The target is a neprosin PEP catalytic domain-containing protein from Paniceae.

Target sequence: MVILQIAAAYAAGGPYHGASAAIPIWKVHVEPNEFSKNYLLIASPHERRFVPIKGKRPPDILNQIAVGMANDGGDKSHCLNHECGFIQTNNQFALGTAFSNESRAGGELDFVKVSLYRQTGPAVWWLSINDVAIGYFNSGMFAVPFVESFYHEMGGRVLNSMPGGKHTSTQMGSGMFPSAGLRNAASIVGYLAFNNNGGDLVDDPVNIIATSPKCYDAKDFGRDLNYPGIDVAYGGPGGPECDR

Starting minibinder sequence: MKLKKDSQRLFTLMFGFSDDPDDKVNMLLILLARNRSYFPSEEEYQRVKQRVIEAVERGASFEEIEDIVYER

In silico complex, binder last:
């Protein structure tokens, strides 16, 4: 069995009509049959207020859309791109195509701006890449209506096989911890949500989640003085230091 | 098209919960981490998390793992 590790920020609030952020482009080491992803995720509400009460179970259905940059060998447990009923309306960006540019620590940083936004009529979720509408998701693919988002998450996800309970050498983000700062660690830049009132952009407070902070961590850097939205750094090196 | 092991690719994913036991377990681990503050202490959170990981490694069923999380 493989273990999903995350280090991210999340906003739980809303109702929202989507979110936008700049997703970093980093080349990192990934072990065979594992993955490392940088992402923005939106989700609808459900009974997600976890209280460890015997007999209470989480709901089986959670409407989510994630978009980002993946360094992977595939994700067999979830539909991907057009398998998710994505209807492409613009060919300017091709989902699943490898990028040739990458960020360097202490050098140039590369990003792709993404936006997930729900129109009021027709009520579907649109994907934009670098401010260009690429297409939308078929609403029939959701088990329950996905009308508004109430939860947003942004950061890194790693599938780490953890043989014997030990982390492999799979890296998250840039391979550096957020303590290395926004120019060296991977960063989601300019996170904003669309509120449900005219689509105004808001920067509601975020919280940090890290499933294995000794291996992969996240840090809220707050608002940048030069750009609207919230910046979040995240990542880590993997390897034997994770398990001390 | 062959994919390089370490190439960065633009992706989207769409989620509902799958019937795959591994996805269900990973969702439980994420829910534990998100709700860390509802535990009486960090030590209690880490104990429950470690019990889940150990159960996963020995091939326990999803029902057994779920019972660890909702133990009271």
């Amino acid at each position: 069995m493989v273990i999903l590790q995350i280090a991210a920020a999340y906003a739980a609030g809303g109702p929202y009509h989507g979110a936008s952020a700049a997703i970093p482009i980093w080349k990192v080491h990934v072990e065979p049959n594992e993955f490392s992803k940088n992402y923005l995720l939106i989700a609808s509400p459900h009974e997600r207020r976890f209280v460890p009460i015997k007999g209470k179970r989480p709901p089986d259905i959670l409407n989510q859309i994630a978009v980002g940059m993946a360094n992977d060998g595939g994700d067999k447990s979830h539909c991907l791109n057009h398998e998710c009923g994505f209807i492409q309306t613009n060919n300017q960006f091709a989902l699943g195509t490898a990028f040739s540019n990458e960020s360097r620590a202490g050098g140039e940083l590369d990003f792709v701006k993404v936006s997930l936004y729900r129109q009021t009529g027709p009520a579907v979720w649109w994907l934009s890449i670098n401010d260009v509408a690429i297409g939308y998701f078929n609403s029939g693919m959701f088990a329950v209506p996905f009308v508004e988002s109430f939860y947003h998450e942004m950061g890194g996800r790693v599938l780490n096989s953890m043989p014997g309970g030990k982390h492999t050498s799979t890296q998250m983000g840039s391979g550096m911890f957020p303590s290395a700062g926004l120019r060296n660690a991977a960063s989601i830049v300019g996170y904003l949500a669309f509120n449900n009132n005219g689509g105004d952009l808001v920067d509601d407070p975020v919280n940090i989640i890290a499933t294995s902070p000794k291996c992969y961590d996240a840090k809220d850097f707050g608002r940048d003085l030069n750009y609207p939205g919230i910046d979040v750094a995240y990542g880590g090196p993997g390897g034997p230091e994770c398990d001390r | 098209m062959k994919l390089k092991k370490d190439s960065q690719r633009l992706f989207t994913l769409m989620f509902g919960f799958s019937d795959d036991p591994d996805d269900k377990v990973n969702m439980l681990l994420i829910l534990l981490a998100r709700n860390r503050s509802y535990f009486p202490s960090e030590e209690e959170y880490q104990r429950v998390k470690q019990r889940v990981i150990e159960a996963v490694e020995r091939g326990a069923s999803f029902e057994e793992i779920e019972d660890i999380v909702y133990e009271r």

All structures and outcomes described here are computed predictions, and none has been checked by measurement.

## Design 1: positions 26 and 35

The variant with asparagine 26 to isoleucine and asparagine 35 to isoleucine is predicted to bind more weakly than the parent sequence, here the starting binder. Both asparagines lie in the binder's first helix and hydrogen bond to target backbone, Asn26 at Val2 and Leu4, and Asn35 at Phe50. Isoleucine side chains cannot form such bonds. The variant has no reliable docked structure, and both mutations are discarded.

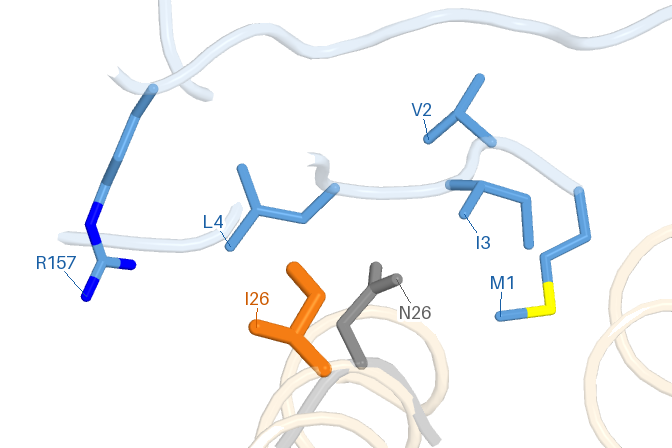
Asparagine 26 to isoleucine, overlaid on the parent's pose near target Met1, Val2, Ile3 and Leu4, with the old side chain gray, the new one orange and target residues blue. The close-ups each come from a single predicted structure, whose polar contacts are dashed; the discussion ignores those that don't recur across predictions.

## Design 2: positions 15 and 35

Introduced together, phenylalanine 15 to glutamine and asparagine 35 to tyrosine are a predicted improvement for binding. On the binder's strand, Gln15 keeps the backbone pairing with target Gln64 and trades contact with His78 for a further hydrogen bond to Gln64, a natural partner for an amide. Tyr35 still rests against target Phe50 but lacks the bond to its backbone. The credit cannot be divided, and both mutations are carried forward.

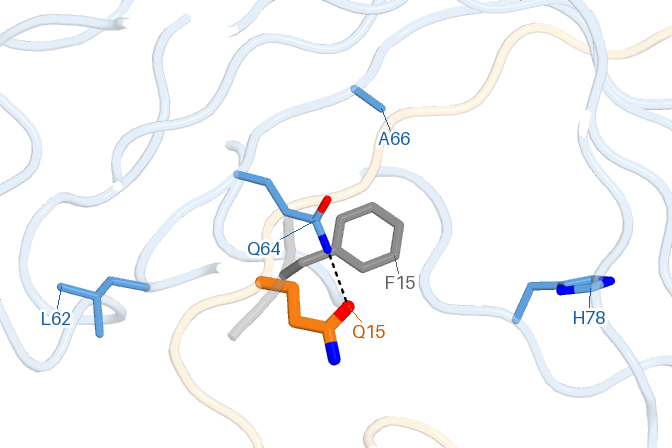
Phenylalanine 15 to glutamine, with target Leu62, Gln64, Ala66 and His78.

## Design 3: positions 9 and 36

The binder bearing arginine 9 to leucine and arginine 36 to leucine is predicted to fall far short of the parent sequence. Strand residue Arg9 pairs with target Ala70 and bonds to the Gly96 backbone, whereas helical Arg36 only grazes target Ala210 and Pro213. The variant cannot be placed reliably on the target. Losing long, charged side chains may be responsible, and neither mutation is kept.

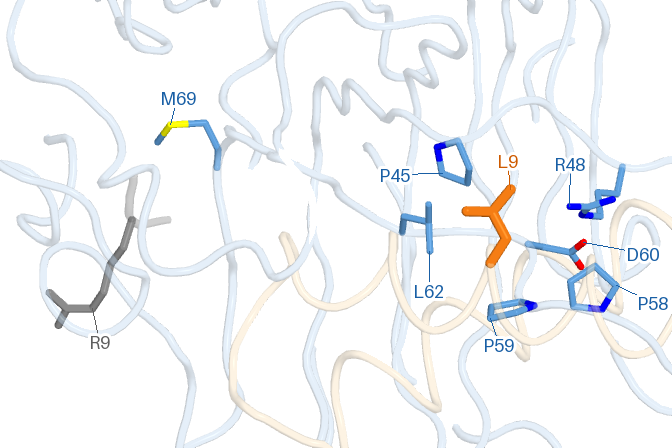
Arginine 9 to leucine, overlaid on the parent's pose, with target Arg48, Asp60, Leu62 and Met69.

## Design 4: position 72

The arginine 72 to methionine variant is a weaker predicted binder than the parent sequence. The binder's terminal arginine only brushes target Pro52, and methionine makes no lasting contact. Elsewhere, binder Glu57 loses its hydrogen bond to the backbone of target Gly164, so the cost may be indirect. Arg72 stays.

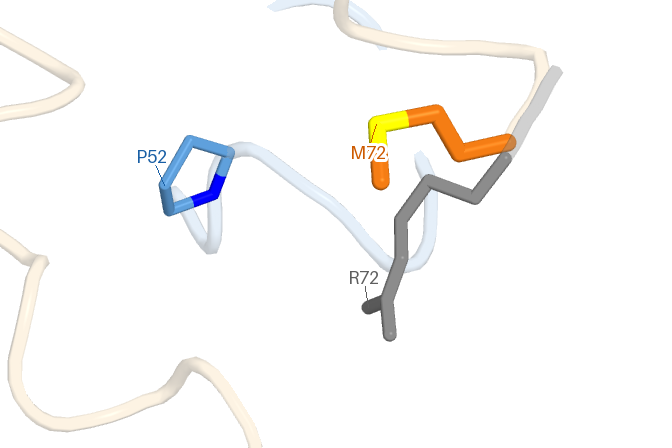
Arginine 72 to methionine, with target Pro52.

## Design 5: positions 1 and 9

Methionine 1 to valine with arginine 9 to tyrosine is a neutral change for predicted binding. Val1, at the binder's previously unengaged tip, lightly meets target Thr97. Tyr9 preserves the pairing with target Ala70 and exchanges the Gly96 bond for hydrogen bonds to Asp72 and Ser77, while binder Gln15 loses a bond to target Gln64. Gains and losses may cancel, and the parent sequence is unchanged.

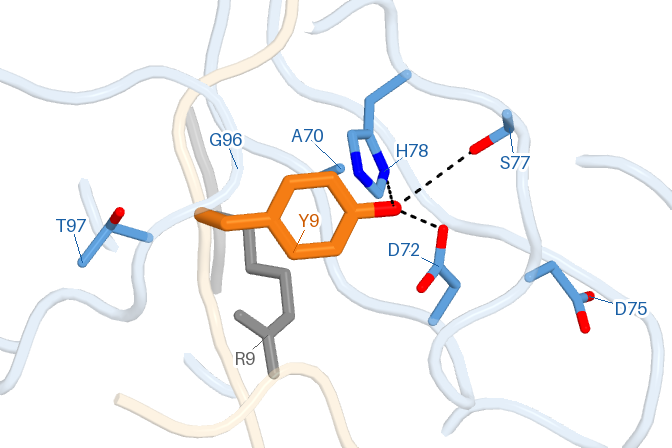
Arginine 9 to tyrosine, with target Ala70, Asp72, Ser77 and Gly96.

## Design 6: positions 3 and 12

The binder bearing leucine 3 to tyrosine and threonine 12 to valine is predicted to outperform the parent sequence. Loop position 3 has no persistent target contact either way. On the strand, Thr12 bonds to the backbone of target Asn81 and touches Phe137, whereas Val12 nestles among Val67, Leu95 and Phe137. Replacing a hydroxyl with a methyl suits this hydrophobic patch and plausibly explains the gain, although it is not tested alone. Both mutations are retained.

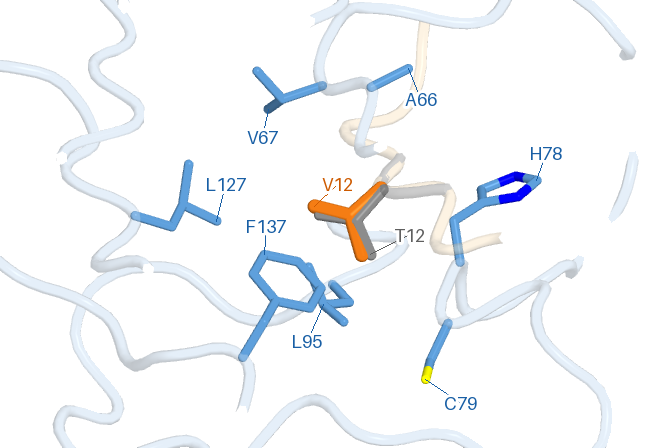
Threonine 12 to valine, with target Val67, Leu95, Leu127 and Phe137.

## Design 7: positions 22 and 28

Set against the parent sequence, the variant with aspartate 22 to threonine and leucine 28 to isoleucine is a weaker predicted binder. Position 22 contacts target Met1 before and after, and position 28 stays clear of the target. These contacts do not explain the result, though both new residues are beta-branched and could unsettle the first helix. Both are dropped.

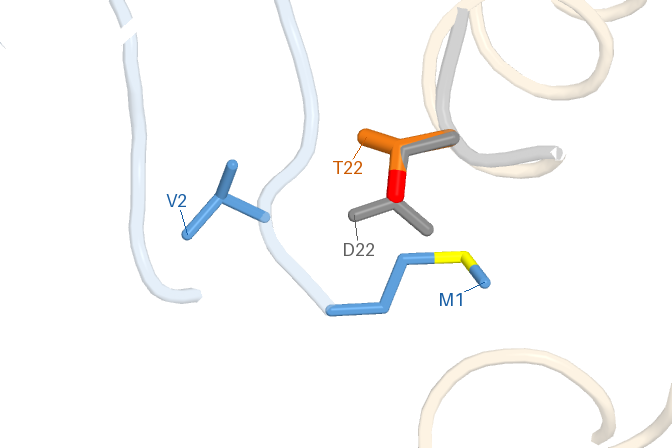
Aspartate 22 to threonine, with target Met1 and Val2.

## Design 8: position 34

Arginine 34 to glutamine is a predicted setback for binding. Arg34 extends from the first helix to target Tyr10, Tyr151 and Ile209. The shorter glutamine hydrogen bonds to Tyr151 but no longer reaches Tyr10, and the binder's pairing with target Gln64 and Leu62 loosens. A long cation probably suits these aromatic rings better, and Arg34 remains.

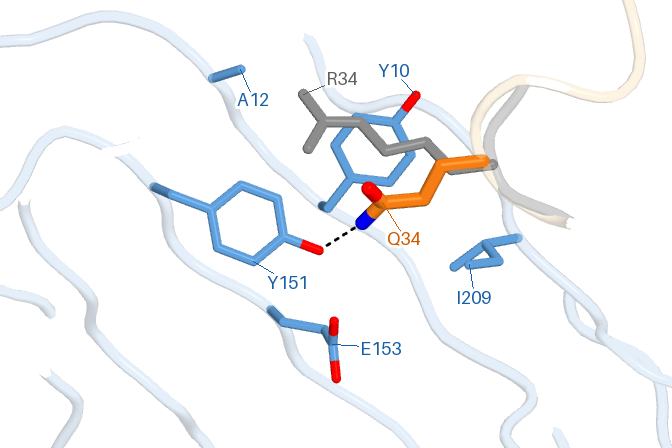
Arginine 34 to glutamine, with target Tyr10, Tyr151, Glu153 and Ile209.

## Design 9: position 49

The binder bearing lysine 49 to arginine surpasses the parent sequence in predicted binding. Lys49, in the second helix, bonds to the backbone of target Thr211, whereas arginine only skims Ile3, Gln5, Thr211 and Ser212. The benefit may come from other binder residues, as Tyr45, Gln50 and Tyr35 gain hydrogen bonds to target backbone at Thr211, Gly164 and Arg48, respectively. The mutation is adopted.

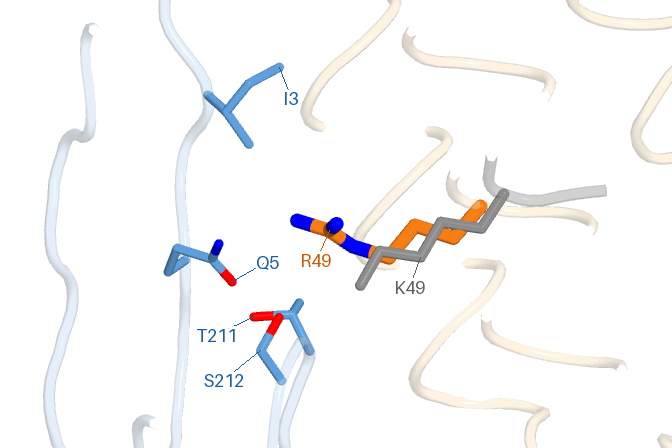
Lysine 49 to arginine, with target Ile3, Gln5, Thr211 and Ser212.

## Design 10: positions 9 and 14

The variant with arginine 9 to tyrosine and methionine 14 to isoleucine is expected to bind more weakly than the parent sequence. Tyr9 keeps the pairing with target Ala70 but lacks the bonds to Asp72 and Ser77 seen in design 5. Met14 reaches from the strand to target Cys84, Phe137, Met141 and Phe142, and isoleucine loses Met141. A shorter, branched residue may fill this pocket less well, though either mutation could be responsible. Neither is kept.

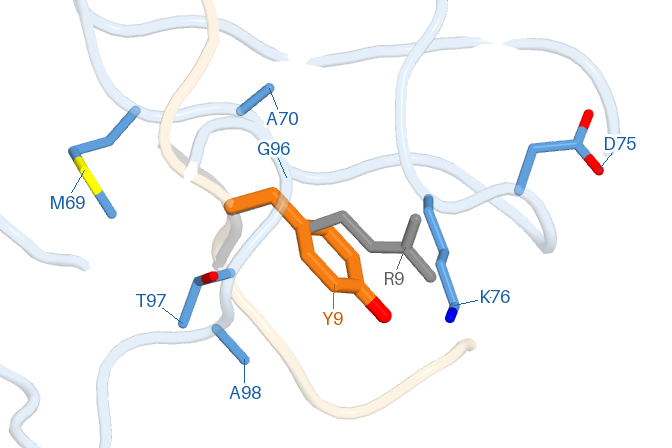
Arginine 9 to tyrosine, with target Ala70, Gly96, Thr97 and Ala98.

## Design 11: positions 8 and 13

Together, glutamine 8 to asparagine and leucine 13 to glutamate are predicted to be neutral for binding. Just before the strand, the shorter Asn8 keeps its bonds to target Trp26 and Phe99 but loses contact with Met69, Ala70 and Asn71. Leu13 offers only backbone pairing with target Ala66, to which glutamate adds a salt bridge with Lys37 and contact with Leu80. The effects may offset each other, and the parent sequence stands.

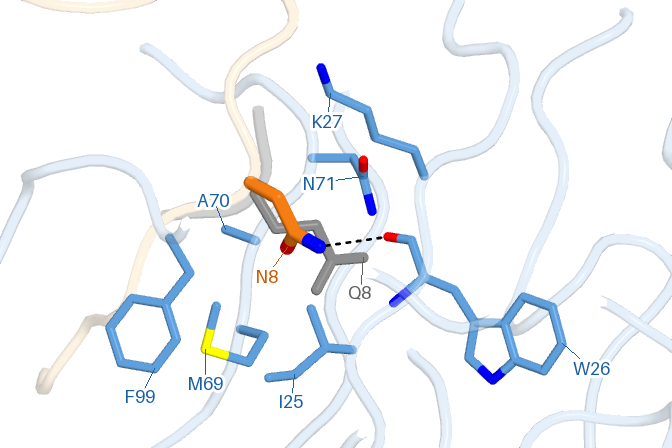
Glutamine 8 to asparagine, with target Trp26, Met69, Asn71 and Phe99.

## Design 12: position 57

The binder bearing glutamate 57 to tyrosine is predicted to perform far below the parent sequence. Glu57, in the second helix, lies against target Pro163 and hydrogen bonds to the Gly164 backbone. A bulky ring probably cannot reproduce this fit to the target loop, and no dependable binding arrangement emerges. Glu57 is preserved.

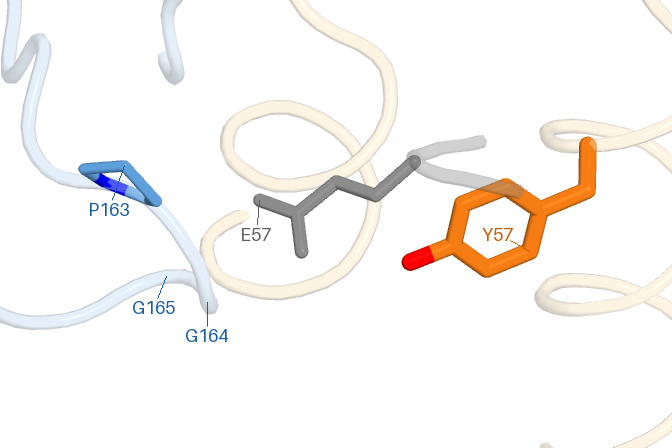
Glutamate 57 to tyrosine, overlaid on the parent's pose, with target Pro163, Gly164 and Gly165.

## Design 13: positions 13 and 35

The variant with leucine 13 to glutamine and tyrosine 35 to asparagine is a stronger predicted binder than the parent sequence. Gln13 keeps the pairing with target Ala66 and adds a hydrogen bond to Lys37, again suggesting room for a polar residue here. The restored Asn35 gives up tyrosine's contacts with target Arg48 and Arg49 and only grazes Phe50. The binder's opening loop also shifts, with Lys4 and Lys5 engaging target Lys27, Val28 and His29 as Gln8 releases Trp26 and Phe99. The source of the gain is unresolved, and both mutations go forward.

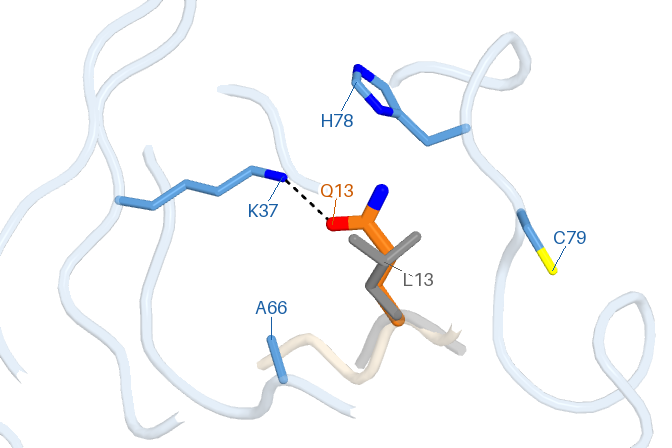
Leucine 13 to glutamine, with target Lys37, Ala66, His78 and Cys79.

## Design 14: positions 17 and 53

Phenylalanine 17 to leucine with isoleucine 53 to leucine is a setback for predicted binding. In the loop after the strand, Leu17 holds on to target Leu62 but loses Asp60. In the second helix, Leu53 keeps target Gly165 and swaps Gly164 for Ile3, while the binder's opening loop lets go of target Val28 and His29. No clear cause stands out, and both mutations are discarded.

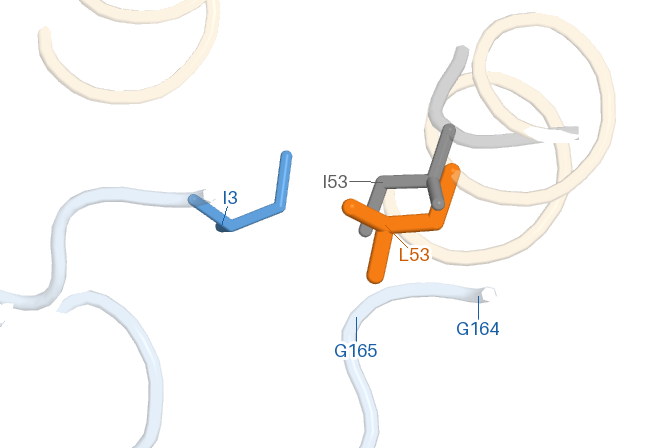
Isoleucine 53 to leucine, with target Ile3, Gly164 and Gly165.

## Design 15: position 7

The binder bearing serine 7 to lysine is predicted to perform like the parent sequence. In the opening loop, serine makes glancing contact with target Lys27, Asn71 and Ala98. Lysine lies more fully against Lys27 and Ala98, but the neighboring positive charges may cancel any benefit. Ser7 stays.

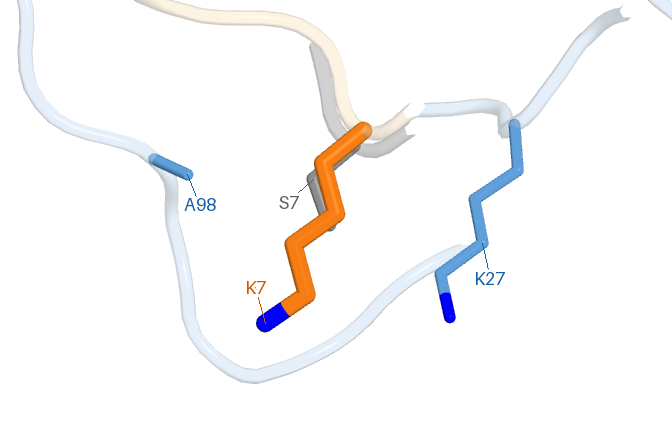
Serine 7 to lysine, with target Lys27 and Ala98.

## Design 16: position 31

The leucine 31 to alanine variant and the parent sequence are equivalent predicted binders. Leu31, in the first helix, contacts target Phe50 and Pro58, whereas alanine scarcely reaches Phe50. The opening loop again releases target Val28 and His29, suggesting that neither set of contacts is essential. The mutation is not adopted.

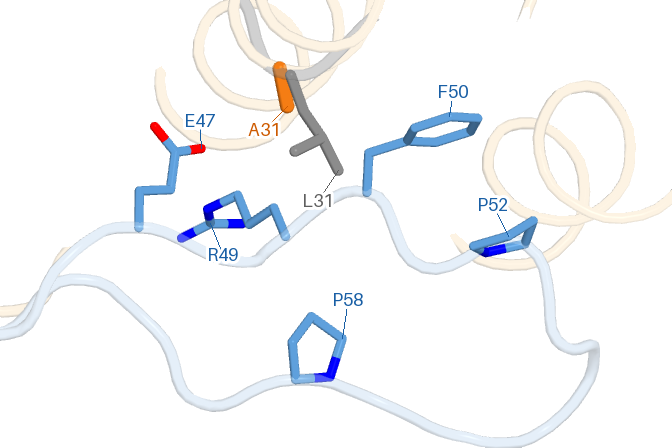
Leucine 31 to alanine, with target Phe50, Pro52 and Pro58.

## Design 17: position 17

Introduced into this binder, phenylalanine 17 to proline is a predicted improvement for binding. Proline still touches target Leu62 but loses Asp60 and the backbone hydrogen bond to Leu62. Meanwhile, binder Gln13, Met14 and Gln15 gain contacts with target Cys79, Met141 and Gln64, respectively. Proline may stiffen the loop and seat the adjoining strand better, which the more flexible leucine of design 14 would be less able to do. The mutation is kept.

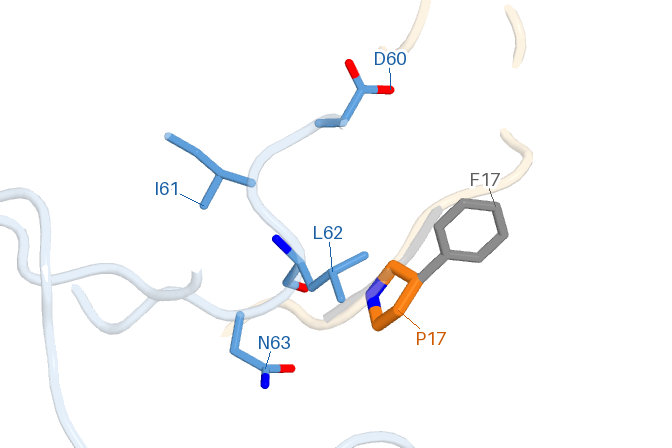
Phenylalanine 17 to proline, with target Asp60, Ile61, Leu62 and Asn63.

## Final design

Design 17 is the best overall, with a confidently modelled interface and far better predicted binding than the starting binder. It carries Tyr3, Val12, Gln13, Gln15, Pro17 and Arg49, with position 35 back at its original asparagine.

Final sequence: MKYKKDSQRLFVQMQGPSDDPDDKVNMLLILLARNRSYFPSEEEYQRVRQRVIEAVERGASFEEIEDIVYER

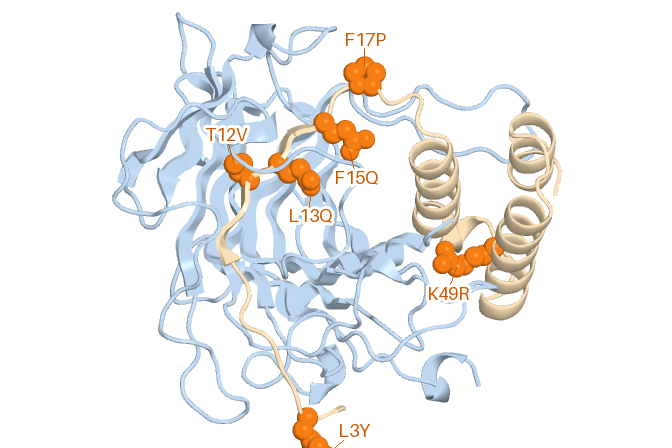
The final complex, with the target pale blue, the binder pale orange and side chains that differ from the start as orange spheres.

## What the predictions favor

The predictions favor a binder strand, residues 9 to 15, that pairs with target Gln64 through Ala70. Hydrophobic Leu10, Val12 and Met14 suit the surface formed by target Leu95, Ile129, Phe137, Met141 and Phe142, while Phe11 covers Ala66 through Ala70. Glutamines at 13 and 15 suit target Lys37 and Gln64, and proline is favored just beyond the strand at 17. The preferences at 12, 13 and 15 are inferred from paired mutations.

On the helices, the predictions favor Arg34 against the target's Tyr10 and Tyr151, Glu57 at its Gly164 loop, and arginine over lysine at 49. Binder Asn26 bonds to the target's N-terminal backbone, and Leu32, Tyr38, Val69 and Tyr70 gather around target Phe50. Positions 7 and 31 tolerate the substitutions tried.

The clearest changes to avoid are tyrosine at 57 and leucines at both 9 and 36. Predicted binding also suffers with glutamine at 34, methionine at 72, or isoleucines at both 26 and 35. Across these designs, replacing a polar interface residue with a hydrophobic one is best reserved for sites, such as position 12, that face a hydrophobic patch on the target.